# Fitting a minibinder to a pyrophosphokinase, swap by swap

The target is 2-amino-4-hydroxy-6-hydroxymethyldihydropteridine pyrophosphokinase from Spirochaetales: MPLVVLGLGSNQGDSLRILEKAVEVLGIILGSLRQASIYETVPLHVTDQPKFFNTAVAGEYSKEPWALLSEIHKVEASFGRDRSKERRWGERTLDIDILLFGDQIIANHPLLEVPHPRLKERRFALEPLLELCPDAIDPASGIQYSGICRALPEQGIRRISGV

The starting design is an 88-residue minibinder: DKDIKKLFKALFKLFKLVVFDWDNTDLFDIVEILDVIDDAFIRIMMAKGYSEEEAKKKYRAFLQAFNDYTHWYSDNVGGSRGRRRRRQ

Folding the sequences together gives this model.
């Protein structure tokens, strides 16, 4: 049962267009892709950081989690080299995380952890994940992520219209 | 029709890269091909009388059907990404 959920984030450049194109490329990699709404996270210290935009996708993937990680890194790299925008600052404009990979648990800390180790702390990852998979559970504990998300404090997140 | 020919050419190129050459494909090239397909498809749909909003909805459905077909082809017929090739 190889249903995977990926979290996507961008806070540099034209973040909404970057997320849109990344989702299109991920639709080539994953089968039967579904996308959550776009979520905006406003920094608690307004002067410290630009806004973040997050979404998630769910789809089928038949290969191993390490193969998916490799493809994800290629996708991230392709957006860091967008010559049509000519960026001087060299910062990554797209981050993609594996949130869930079926019911697998991978605790290989240096390179890959599944479920994502900070998923339970982050509304910006949990909210789009639960939009796609309302009944998702943490495979290690059996606890529903919906309950975990409800218990989190406010983190300045809101759903924005349209994707 | 120029847009229809452009669409077919780009789809065929994308299919070959995705099915037969994925491991060696620069994903920047994939993004560029997707932009060509997007533009051509939207123009074709709007020329047929669809609004831009409806054309985009049809494009998303079309792209999903295309992706489903490439996965089916790789799994059942052949290509560099398919599980069938790995069993050989």
């Amino acid at each position: 049962m190889p249903l995977v959920v990926l979290g996507l984030g961008s806070n540099q450049g034209d973040s909404l267009r970057i997320l849109e194109k990344a989702v299109e490329v991920l639709g080539i990699i994953l089968g039967s892709l579904r996308q959550a709404s776009i979520y905006e996270t406003v920094p608690l210290h307004v002067t410290d950081q630009p806004k973040f935009f997050n979404t998630a996708v769910a789809g089928e993937y038949s290969k191993e989690p390490w193969a998916l990680l490799s493809e994800i890194h290629k996708v991230e790299a392709s957006f860091g080299r967008d010559r049509s925008k000519e960026r001087r600052w060299g910062e990554r404009t797209l981050d993609i995380d594996i949130l869930l990979f079926g019911d697998q648990i991978i605790a290989n800390h240096p390179l890959l952890e599944v479920p994502h180790p900070r998923l339970k702390e982050r509304r910006f990852a949990l909210e789009p994940l639960l939009e796609l998979c309302p009944d998702a559970i943490d495979p290690a504990s059996g606890i529903q992520y919906s309950g975990i998300c409800r218990a989190l404090p406010e983190q300045g997140i809101r759903r924005i219209s349209g994707v | 029709d120029k847009d229809i020919k452009k669409l077919f050419k780009a789809l065929f190129k994308l299919f070959k890269l995705v099915v037969f050459d994925w491991d060696n494909t620069d994903l920047f090239d994939i993004v560029e091909i997707l932009d060509v397909i997007d533009d051509a498809f939207i123009r074709i749909m709007m020329a047929k009388g669809y609004s831009e909003e409806e054309a985009k909805k049809k494009y998303r459905a079309f792209l999903q059907a295309f992706n489903d077909y490439t996965h089916w082809y790789s799994d059942n017929v052949g290509g560099s990404r398919g599980r069938r090739r790995r069993r050989q």

The site spans two target helices and nearby loops. Target Val25, Ile28, Ile29, Val75 and Phe79 offer hydrophobic surface, bordered by a charged patch of Arg17, Glu20, Lys21 and Glu24 and by exposed backbone from Gly27 to Gly31. The binder lays helix 2 across both target helices, while helix 3 meets that backbone edge.

All structures and binding outcomes here are computed rather than measured. Each variant is compared with the reference, meaning the best design so far, and every swap is in the binder.

## The first loop and the charged patch

Should I expect p.Asp23Val to boost binding? No, expect a steep decline. Binder Asp23, in the loop after helix 1, only grazes target Lys74, yet with valine there the binder cannot be placed reliably. So faint a contact doesn't explain the loss, though aspartate may help shape the loop.

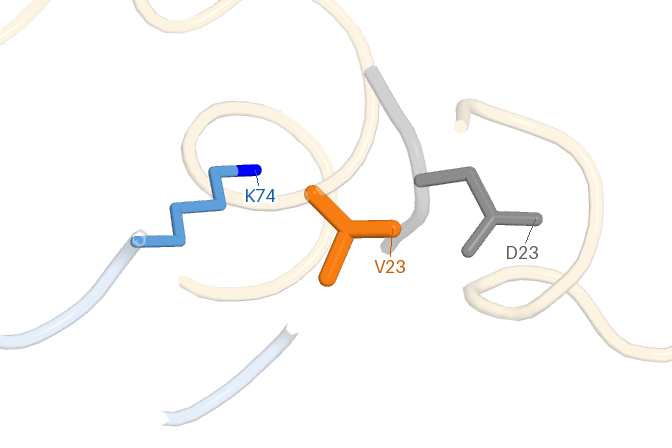
The p.Asp23Val swap beside target Lys74, with the old side chain gray, the new one orange and the target residue blue. The close-ups each come from a single predicted structure, whose polar contacts are dashed; the text follows the consensus of the predictions, so the two can differ.

Is p.Leu14Asn with p.Asp38Glu something I'd regret ordering? Probably, as predicted binding gets far worse. In the reference, Leu14 on binder helix 1 brushes target Ile28, and Asp38 on helix 2 forms a salt bridge with target Lys21. The variant has no dependable docking arrangement, and this result alone cannot say which swap is responsible.

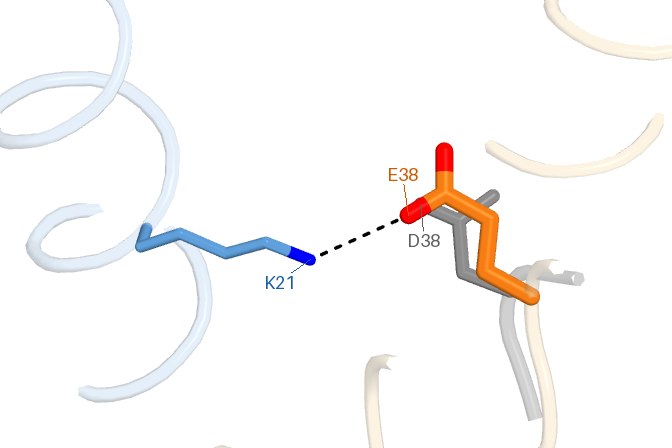
The p.Asp38Glu swap with target Lys21.

Would p.Asp38Glu alone leave the binder binding any differently? Yes, it is predicted to bind more strongly. The glutamate keeps the salt bridge to target Lys21 and adds one to Arg17, while binder Tyr59 gains a hydrogen bond to target Glu24. The extra methylene's reach seems to outweigh having target Glu20, as well as Glu24, close by. This variant becomes the reference. It also implicates p.Leu14Asn in the previous loss, perhaps because a polar side chain upsets the packing of helix 1.

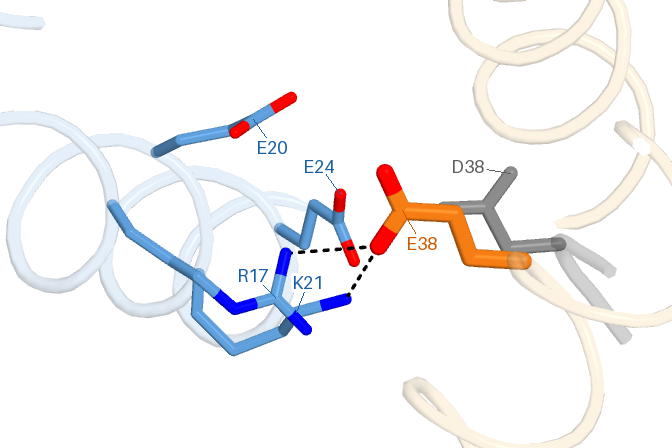
The p.Asp38Glu swap among target Arg17, Glu20, Lys21 and Glu24.

Does the p.Arg87Asn variant still hold onto the target as well as before? Yes, about as well, by prediction. Position 87 lies in the binder's tail, where neither side chain makes lasting contact with the target. The reference keeps its arginine.

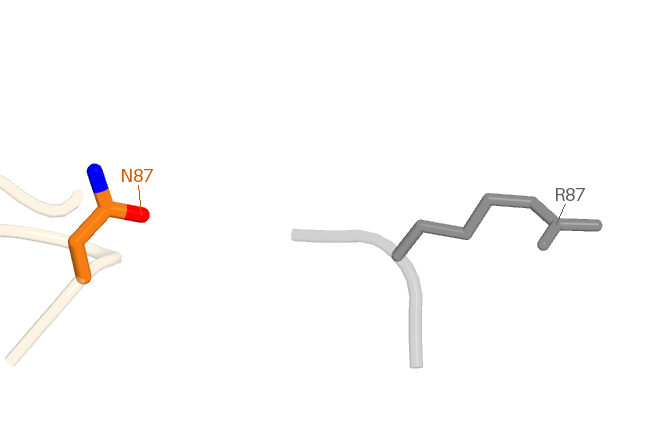
The p.Arg87Asn swap, with the old binder laid onto the new pose and no target residue close enough to draw.

## The backbone edge and its surroundings

What would you expect p.Ile4Phe plus p.His71Phe to do to binding, if anything? Probably strengthen it. His71, on binder helix 3, hydrogen-bonds to the backbone of target Gly27, Ile28 and Leu30 and rests against Leu30 and Gly31. Phenylalanine gives up those bonds but extends the packing to target Ile28 and Ile29.

Broader nonpolar contact is a plausible reason for the gain. Position 4, on binder helix 1, has no steady target partner before or after, but an indirect contribution cannot be excluded. Both swaps join Glu38 in the reference.

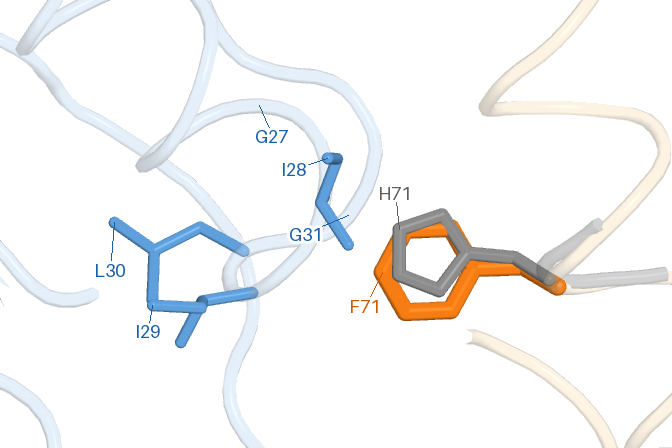
The p.His71Phe swap against target Gly27, Ile28, Ile29, Leu30 and Gly31.

Suppose I claim that p.Asp35Arg with p.Asp68Lys makes a better binder: agree or disagree? Disagree; modelled binding is far worse. Asp35, on binder helix 2, forms salt bridges with target Arg17 and Lys21, whereas arginine merely leans on Lys21, bringing positive charge to positive partners. On helix 3, Lys68 loses the aspartate's light touch on target Ser32. The broken salt bridges look like the larger cost, although neither swap is tested alone.

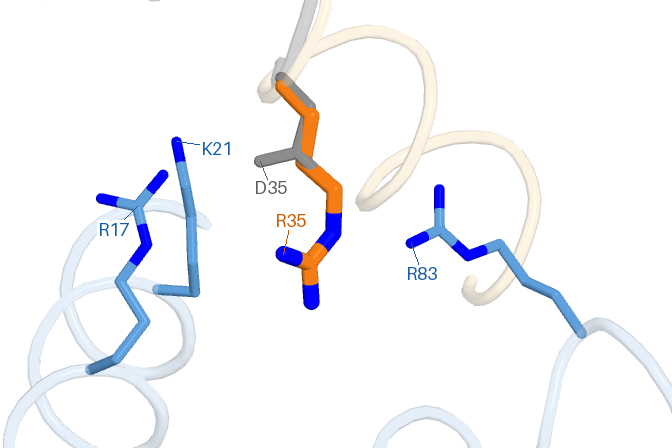
The p.Asp35Arg swap with target Arg17, Lys21 and Arg83.

Should I expect a boost from p.Thr25Val and p.Arg84Gly together? No, expect essentially no change. Binder positions 25, in the first loop, and 84, on helix 4, have no persistent target contact in either design. Binder Phe71 stops packing against target Ile29, apparently at little cost. The reference stands.

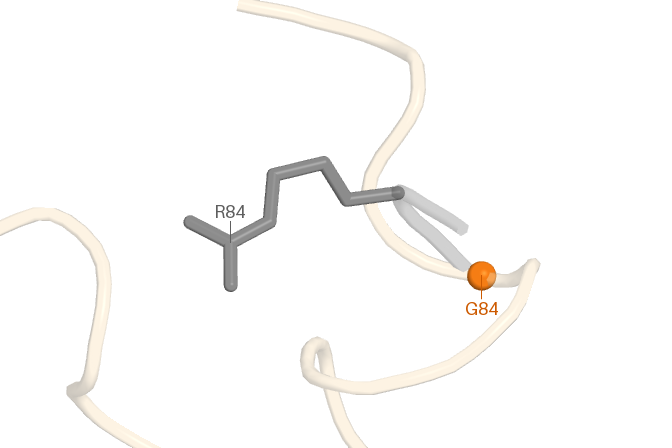
The p.Arg84Gly swap, with the old binder overlaid on the new pose and no target residue in drawing range.

Would I regret ordering p.Asp23Ser with p.Phe71Met? Probably, since computed binding gets worse. Binder Ser23 skims target Lys74 just as aspartate does, and Met71 covers the same target stretch as phenylalanine, Ile28 through Gly31. The contacts therefore leave the decline unexplained. A flexible chain may fit less snugly than a flat ring, or the loop may miss its aspartate.

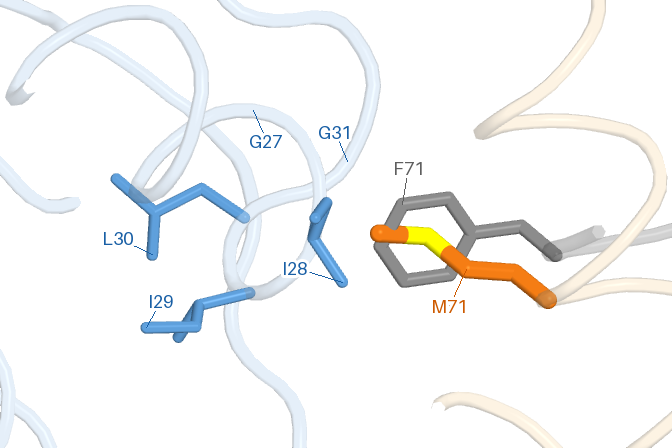
The p.Phe71Met swap beside target Gly27 through Gly31.

## The face of helix 2 and beyond

Would p.Leu34Ala make the binder bind any differently from the reference? Yes, far more weakly, according to the prediction. Leu34 sits midway along binder helix 2, nestled against target Glu24 and Val25. With alanine, no convincing complex emerges. A lone methyl group probably leaves a gap where leucine fills the space between the helices.

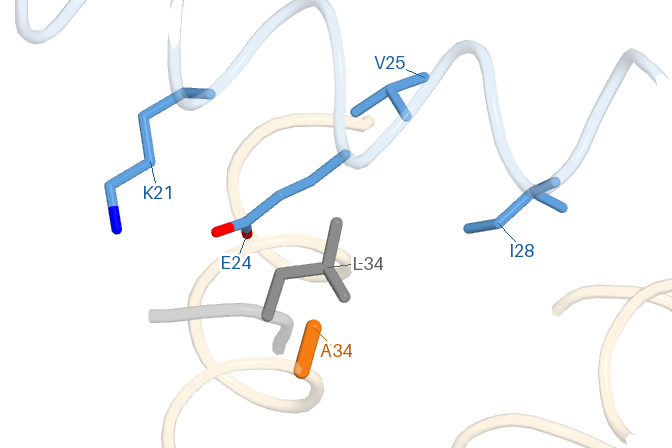
The p.Leu34Ala swap facing target Lys21, Glu24, Val25 and Ile28.

On a second try, does the p.Arg87Asn variant hold on as well as the reference? Yes, its expected grip is about the same. The background now includes Phe4 and Phe71, but this tail position still finds no regular partner on the target, and the swap is left behind.

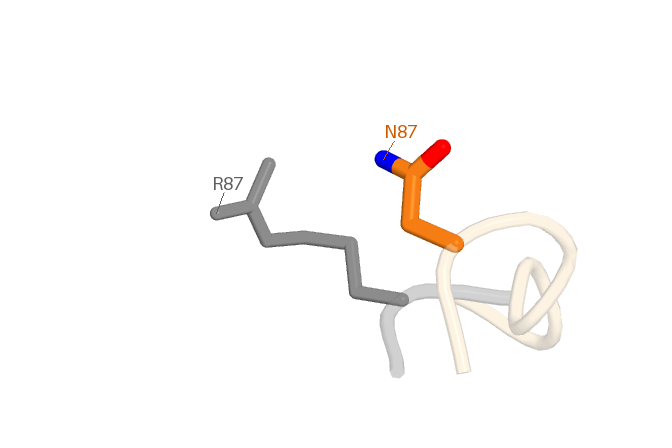
The p.Arg87Asn swap, with the old binder superimposed on the new pose and no target residue near enough to show.

What should p.Val18Leu combined with p.Glu38Met do to binding strength? The prediction is that they weaken it greatly. On binder helix 1, Leu18 lies against target Ile28 as valine does. Uncharged Met38, however, forfeits the salt bridges to target Arg17 and Lys21 and scarcely reaches Glu20.

The wider interface shifts too. Binder Trp22 loses its hydrogen bond to target Glu71, and binder Val31 and Asn67 lose their packing against target Phe79 and Gly27, respectively. New contacts from binder Leu63 and Asn67 to target Ile28, and from binder Gln64 to target Ser32, do not compensate. The missing charge is a likely cause, though the bulkier Leu18 could share the blame.

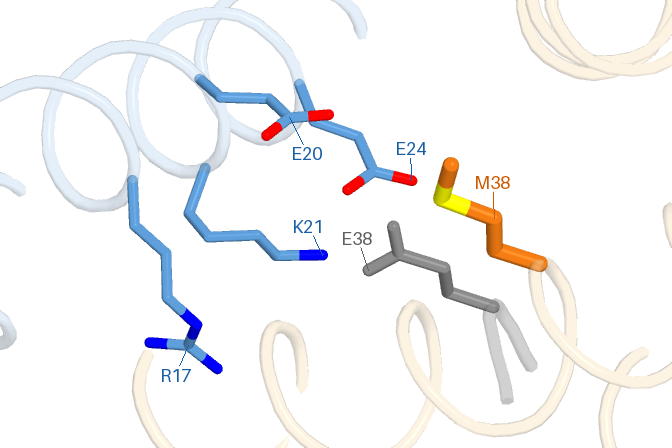
The p.Glu38Met swap among target Arg17, Glu20, Lys21 and Glu24.

Would you agree that p.Leu27His with p.Phe71Leu beats the reference? I'd disagree; predicted binding is much worse. In the reference, Leu27 on binder helix 2 presses against target Lys74 and Val75, while binder Phe71 covers the backbone edge. The variant yields no trustworthy placement. Polar histidine may suit its greasy spot poorly, and leucine may be too small to replace the ring, but the effects cannot be separated.

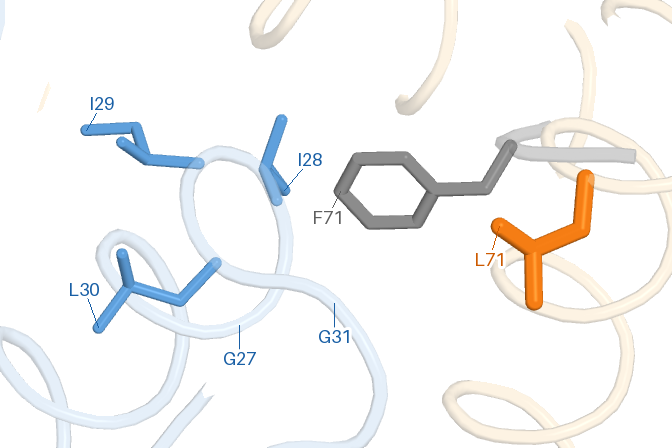
The p.Phe71Leu swap near target Gly27 through Gly31, with the variant laid onto the earlier design's pose.

## The flank by target Phe79 and the outer surface

Is a boost likely from p.Phe28Glu and p.Val31Leu? No, expect binding to stay about level. Both sit on binder helix 2. Glu28 retains a glancing contact with target Ser78 and adds another with target Arg81, while Leu31 reaches target Val25 as well as Phe79. Meanwhile, binder Leu34 and Tyr59 lose their hold on target Glu24. Gains and losses may cancel, and neither swap is kept.

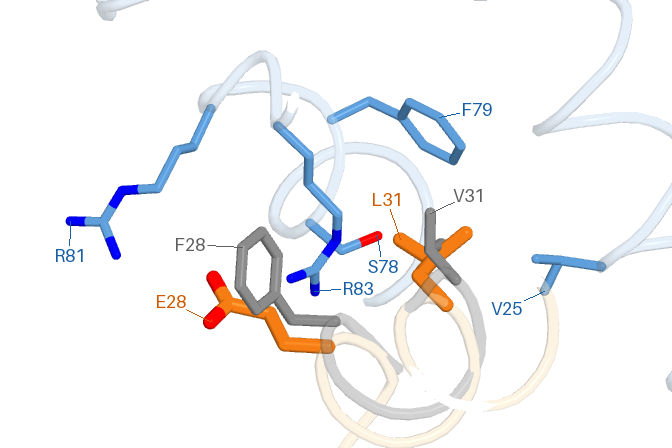
The p.Val31Leu and p.Phe28Glu swaps with target Val25, Ser78, Phe79, Arg81 and Arg83.

Is p.Arg43Lys an order I'd regret? Not really; modelled binding is about unchanged. The swap preserves a positive charge farther along binder helix 2, where neither residue steadily engages the target. Arg43 stays.

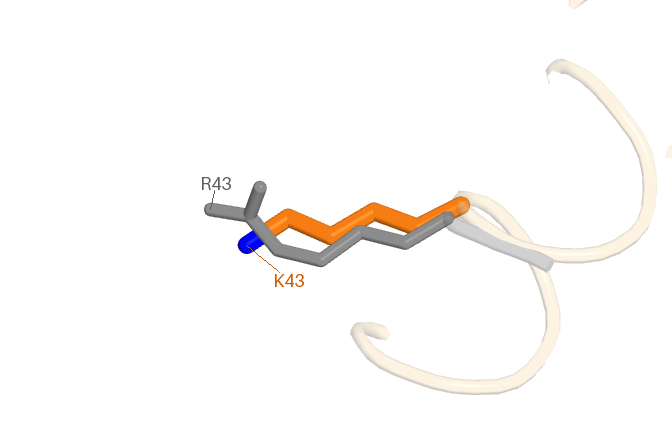
The p.Arg43Lys swap, with no target residue close enough to draw.

Would p.Asp26Lys with p.Leu34Phe change how tightly the binder holds? Yes, it is expected to bind much more weakly. Asp26, in the binder's first loop, forms a salt bridge with target Arg81, and lysine loses that contact. Binder Phe34 keeps leucine's partners, target Glu24 and Val25, and adds Ile28. However, binder Tyr59 loses its hydrogen bond to target Glu24, and binder Asn67 its packing against target Ile28. Charge reversal, crowding by the ring or both could be responsible.

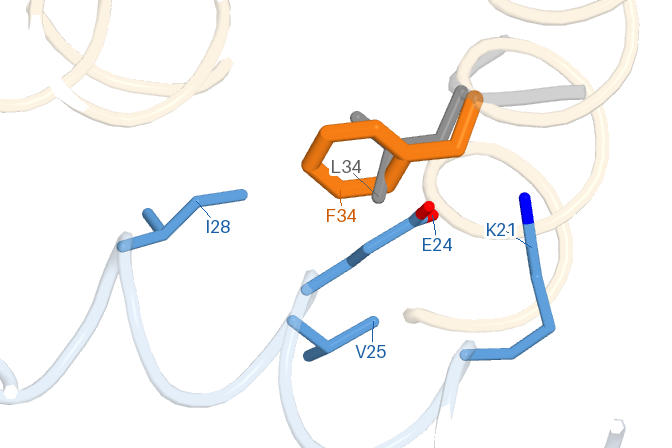
The p.Leu34Phe swap facing target Lys21, Glu24, Val25 and Ile28.

Does the p.Glu53Lys variant keep the same hold on the target? Yes, its computed binding is much the same. Position 53, on binder helix 3, makes no sustained target contact with either charge, which probably explains the indifference. The swap is not carried forward.

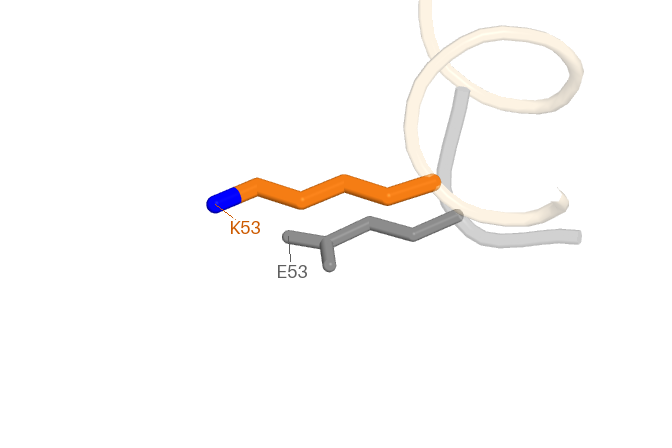
The p.Glu53Lys swap, with no target residue within drawing range.

## The whole interface

The best design carries p.Ile4Phe, p.Asp38Glu and p.His71Phe, and is predicted to bind far better than the start, in a confidently modelled complex.

Its sequence is: DKDFKKLFKALFKLFKLVVFDWDNTDLFDIVEILDVIEDAFIRIMMAKGYSEEEAKKKYRAFLQAFNDYTFWYSDNVGGSRGRRRRRQ

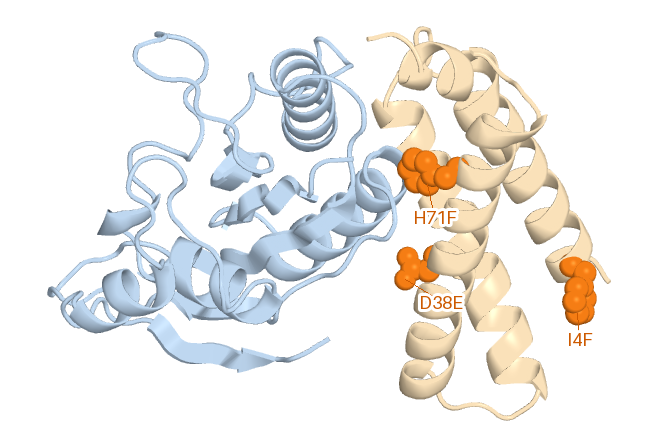
The final complex, with the target pale blue, the binder pale orange and the changed side chains Phe4, Glu38 and Phe71 as orange spheres.

The predictions favor acidic binder residues opposite the target's positive charges: Asp35 and Glu38 facing target Arg17 and Lys21, and Asp26 facing target Arg81. The clearest evidence is at binder position 38, where glutamate alone outperforms aspartate.

They also favor well-fitted hydrophobic side chains. Binder Leu34 meets target Glu24 and Val25, binder Leu27 meets target Lys74 and Val75, and binder Val31 meets target Phe79. Binder Val18, Trp22 and Phe71 gather around target Ile28, with phenylalanine the apparent preference at 71, although that position only changes alongside others. Hydrogen bonds complete the fit, from binder Trp22 and Tyr59 to target Glu71 and Glu24, respectively, and from binder Asn67 and Arg81 to the backbone edge.

Swaps at binder positions 25, 43, 53, 84 and 87 make little predicted difference. The predictions argue against shrinking Leu34 to alanine or putting valine at 23 and, less directly, against making Leu14 or Leu27 polar or removing the negative charge at 26, 35 or 38.